# Side-chain swaps in a minibinder against ribosomal RNA small subunit methyltransferase D

Target, from Eubacteriales (possibly a single domain): MRVISGSARGMVLETIDGLETRPTTDRVKEALFSMIQNQIYGSVCLDLFSGSGALGIELISRGADQVVFCENNPKAKMIIGKNLKKTNFLEKSLLKGEDVYSFLSTYKGSPFDIVVMDPPYLKGHIKKGLAHLENYNLLCENGIIVVEHDISDVDISEHETAFSLIKTKKYGKIGISIYRR

Starting binder: MAKMNEEDRRNVVKRLARKYKRALASENPEKKVKETLKLLKEVIKSQEGEGDDPEEVKALFIALFLEELAKQ

All structures and outcomes here were computed rather than measured, and real binding may differ.

## F61L

F61L seemed to hurt predicted binding, so the starting design remained the template, the best design so far. Neither side chain at this helix 3 position held a target contact. Elsewhere, binder R18 lost its hydrogen bond to the target G42 backbone and R22 gained one, while binder E7 and D8 picked up target R180 and Q39. The effect was presumably indirect.

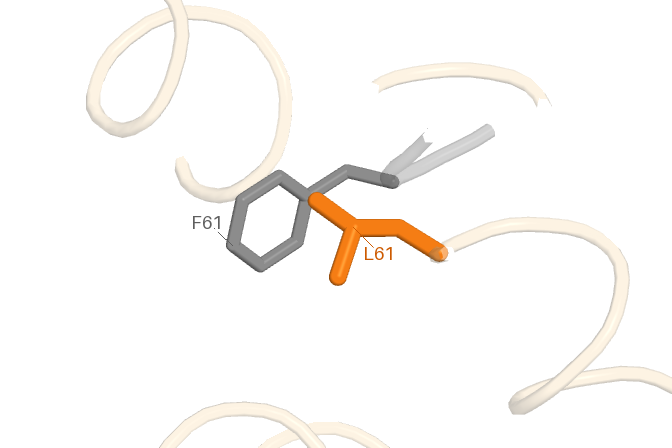
F61L, with the old side chain gray and the new one orange; target residues, blue in close-ups, are too distant to appear. Each close-up shows one of several predicted models, with close polar atoms joined by dashes; the text goes by what most predictions agree on, which may be fewer bonds.

## N11F

Due to N11F, the modelled interaction was severely undermined. Binder N11, in helix 1, had rested against target N142 and hydrogen-bonded to it, whereas the mutant could not be placed reliably. Phenylalanine is larger and cannot make that bond, and either difference may have mattered.

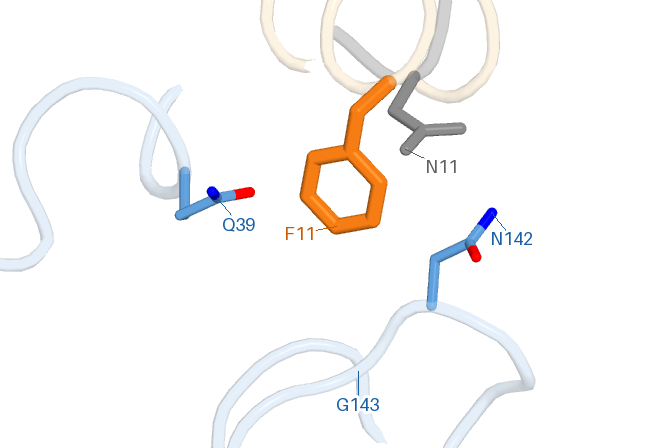
N11F beside target Q39, N142 and G143.

## V12I

For the V12I mutant, predicted binding was much worse. In helix 1, valine had only grazed target N38 and Y41, while isoleucine settled against Y41. Binder E7 gained a salt bridge to target R180, but binder R18 lost its bond to target G42. The extra methyl group may have nudged the helix out of position.

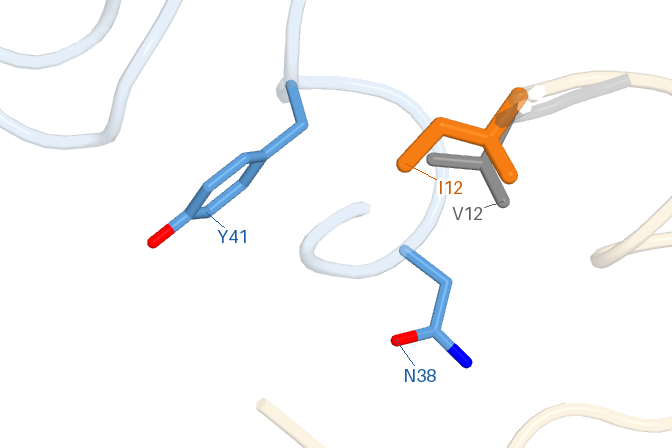
V12I beside target N38 and Y41.

## V12Y and K19H

With V12Y and K19H, the binder was expected to bind far more weakly than the template, and its placement became uncertain. Tyrosine added bulk near target N38 and Y41. Histidine, shorter and mostly neutral, replaced a helix 1 lysine that had formed a salt bridge with target D65. Either swap could have been responsible.

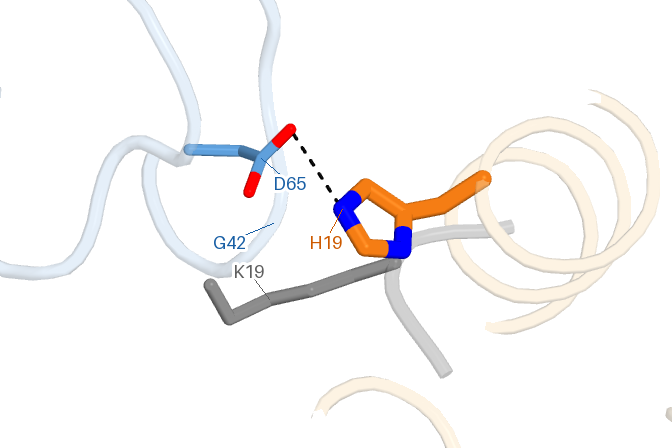
K19H beside target G42 and D65.

## E7Q and R18V

E7Q with R18V seemed to hurt predicted binding badly, leaving no dependable model of the complex. Both lay in helix 1. Binder E7 had no lasting target contact, but R18 had hydrogen-bonded to the target G42 backbone and paired with D113. Valine can do neither, making it the likelier cause, though it was not tested alone.

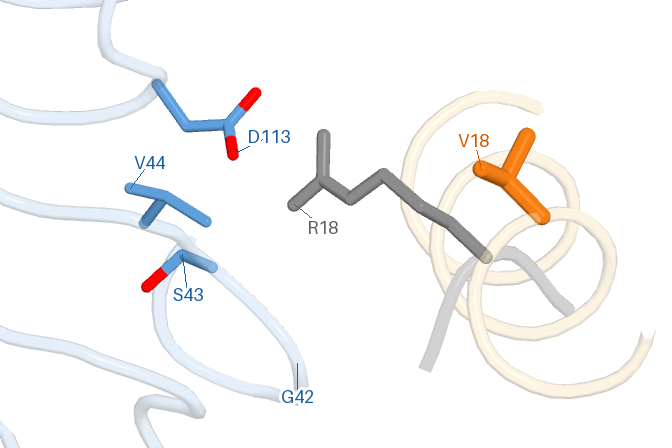
R18V beside target G42, S43, V44 and D113.

## M4L

Due to M4L, the predicted interaction was weakened. In the binder's N-terminal loop, leucine lay against target N38 just as methionine had, so the local contact did not explain the result. As in earlier weakened mutants, binder E7 gained target R180 while binder R18 lost its bond to target G42.

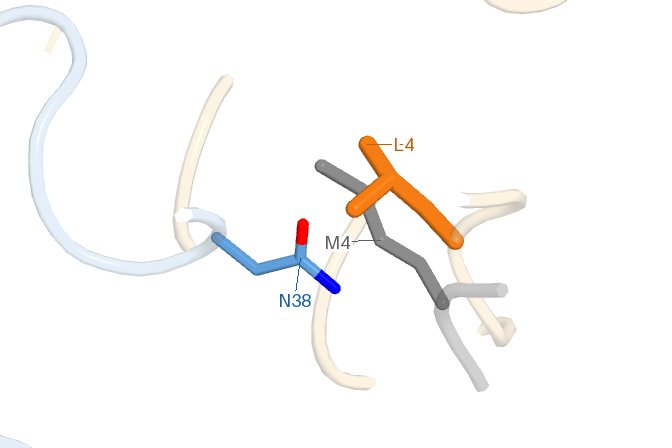
M4L beside target N38.

## M4Y and R18N

For the mutant combining M4Y and R18N, modelled binding was much worse and no clear docking emerged. Tyrosine put a rigid ring where flexible methionine had met target N38. Asparagine lacked the reach and charge that arginine had offered target G42 and D113. Their effects could not be separated.

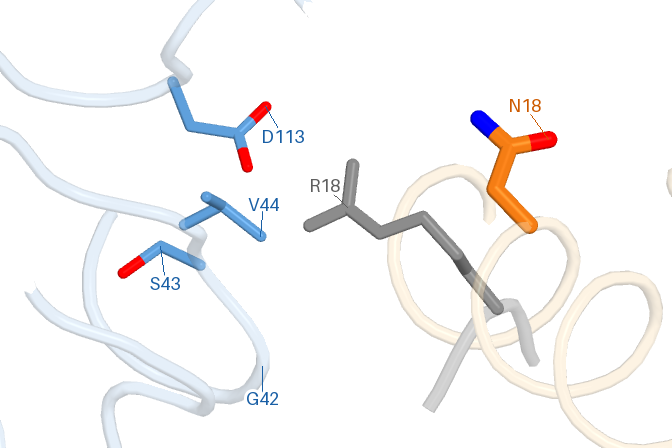
R18N beside target G42, S43, V44 and D113.

## R22W

The R22W binder was predicted to bind far more weakly than the template. Binder R22, in helix 1, had formed a salt bridge with target D65, and the mutant found no reliable position on the target. A bulky, neutral ring was probably a poor partner for that carboxylate.

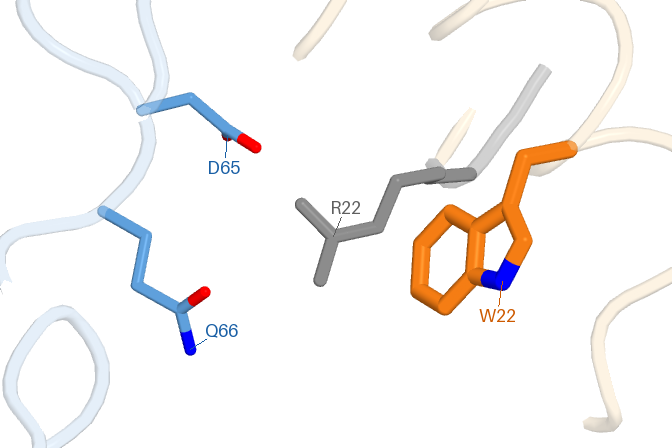
R22W beside target D65 and Q66.

## R18Q and V43F

R18Q with V43F seemed very damaging to predicted binding. Glutamine kept neither of arginine's links to target G42 and D113. In helix 2, phenylalanine leaned on target Y41 as valine had. Binder D8 gained contact with target N38, and binder L39 a backbone hydrogen bond to Y41. Losing the arginine plausibly outweighed these gains, although V43F may also have contributed.

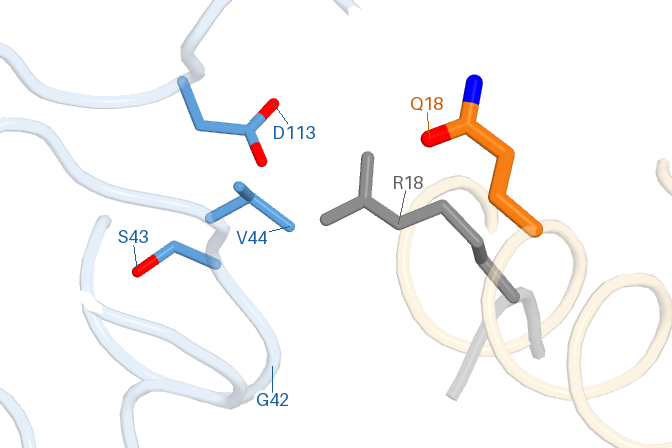
R18Q beside target G42, S43, V44 and D113.

## M4Q and E35R

Due to M4Q and E35R together, the computed interaction was badly undermined, with no trustworthy binding arrangement. Glutamine made the side chain facing target N38 more polar. E35R reversed the charge of a helix 2 residue that had paired with target K92. Repulsion was a reasonable suspect, but neither swap was isolated.

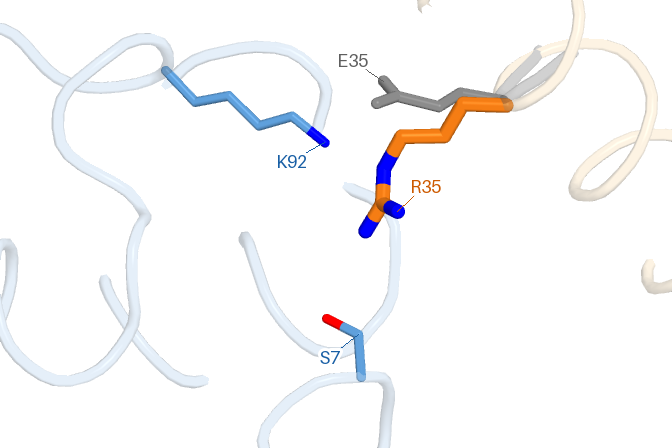
E35R, laid onto the template's pose, beside target S7 and K92.

## D8E and R22K

For the mutant carrying D8E and R22K, predicted binding was better, and it became the template. In helix 1, aspartate had only brushed target Q39, whereas the longer glutamate hydrogen-bonded to it. Lysine preserved arginine's salt bridge with target D65, and binder M1 lost contact with target Y41. The added reach may have helped, but the gain belonged to the pair.

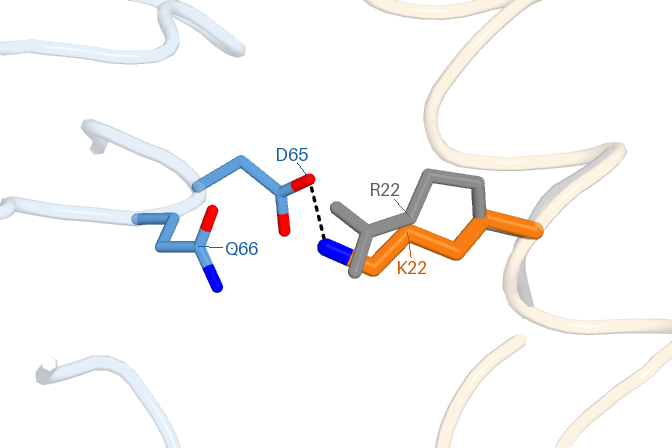
R22K beside target D65 and Q66.

## R15A and K19S

With R15A and K19S, the binder was expected to bind far more weakly than the new template and could not be docked with confidence. Binder R15, in helix 1, had hydrogen-bonded to the backbones of target N38, Q39 and Y41 while lying against Q39, G42, S43 and D113. Binder K19 had paired with target D65. The short, neutral replacements probably stripped out both anchors.

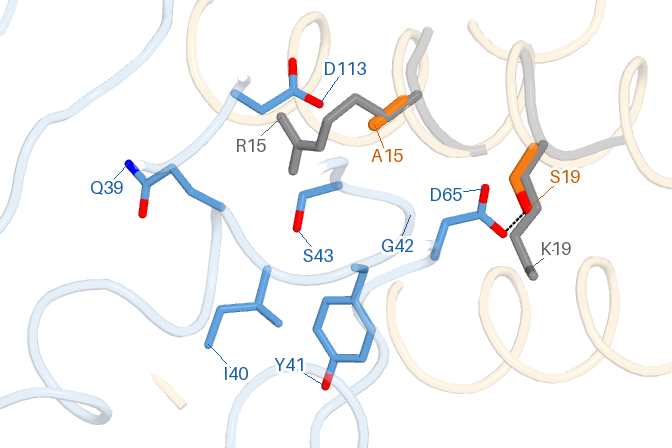
R15A and K19S beside target Q39, I40, Y41, G42, S43, D65 and D113.

## E42V

E42V seemed to help predicted binding and was carried into the template. In helix 2, glutamate had made no persistent target contact, and valine touched target Y41 only lightly. So faint a contact explained little. Removing a charge near the aromatic ring may have suited the neighboring nonpolar packing.

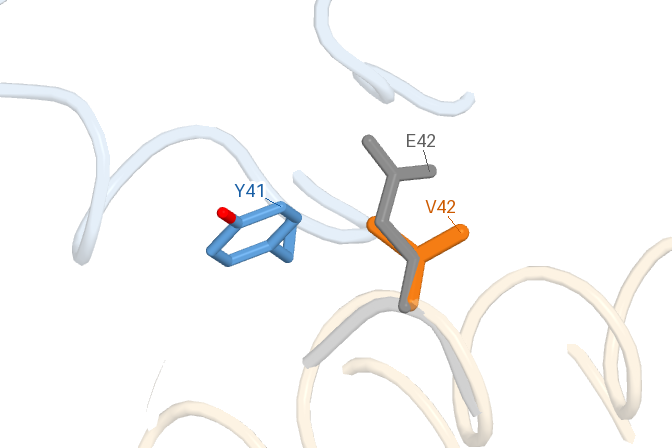
E42V beside target Y41.

## M4L and K19F

Due to M4L and K19F, the modelled interaction was greatly weakened and the binder's position became unclear. Binder M4 had by now rested on both target N38 and Y41, and phenylalanine could not replace lysine's salt bridge to target D65. M4L alone had scored poorly on an earlier template, so both swaps may have contributed.

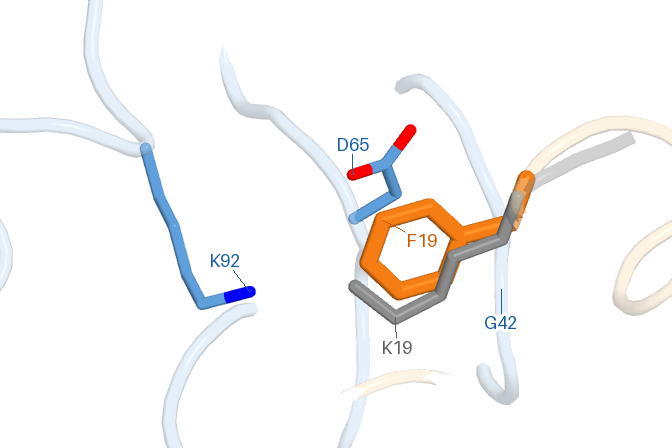
K19F beside target G42, D65 and K92.

## E8I

For the E8I mutant, predicted binding was much worse, and no convincing complex formed. In this template, binder E8 only skimmed target N38 and Q39, so lost contacts hardly accounted for the drop. A branched, nonpolar side chain may have been ill suited to those amides.

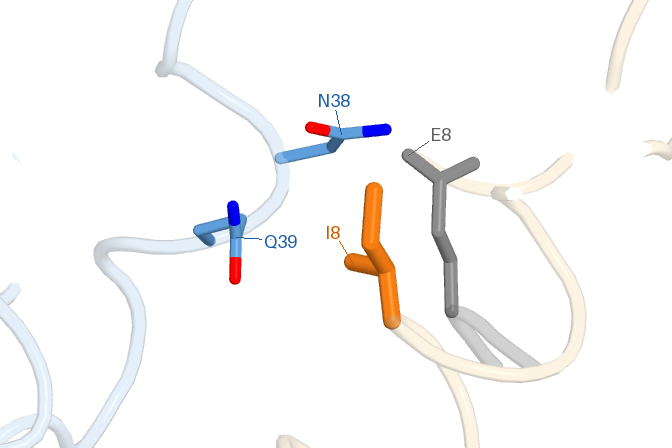
E8I beside target N38 and Q39.

## K19R

The K19R binder was predicted to bind far more weakly than the template. Like lysine, arginine lay against target D65, formed a salt bridge with it and sat near the like-charged target K92. It even added a hydrogen bond to the target G63 backbone. The contacts did not explain the loss, but positive charge alone was evidently insufficient.

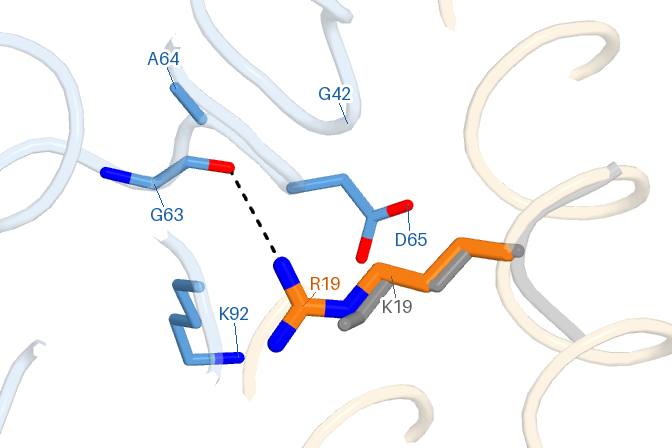
K19R beside target G42, G63, A64, D65 and K92.

## The final design

The best design carried D8E, R22K and E42V. It was predicted to bind far better than the starting design, with a confidently modelled interface.

Final binder: MAKMNEEERRNVVKRLARKYKKALASENPEKKVKETLKLLKVVIKSQEGEGDDPEEVKALFIALFLEELAKQ

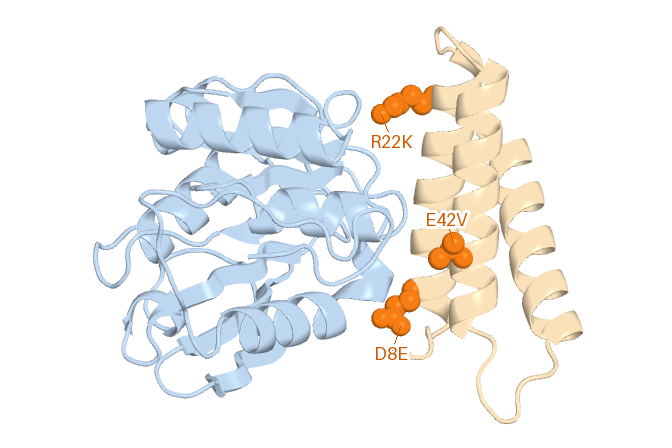
The final complex, with the target pale blue, the binder pale orange and the side chains that differ from the start as orange spheres.

## What the predictions favored

The predictions favored long, basic side chains along binder helix 1. R15 bonded to backbone in the target's N38–Y41 stretch, R18 linked target G42 and D113, and K19 and K22 paired with target D65. Position 19 did best as lysine, while position 22 accommodated lysine or arginine. R15 and R18 were only replaced alongside other swaps, so their importance was inferred.

Around that core, the favored design kept a small amide at binder position 11 for target N142 and an acidic residue at position 8. In helix 2, binder K32 and E35 complemented target E91 and K92. Target Y41 was met by nonpolar binder residues M4, V12, L39 and V43, with V42 at the fringe.

The predictions argued against putting aromatic or nonpolar side chains at the polar contacts, shortening the basic anchors, enlarging V12 and, less certainly, reversing the charge of E35. Even conservative swaps such as M4L, V12I and K19R lowered predicted binding, and an added contact was no guarantee of improvement.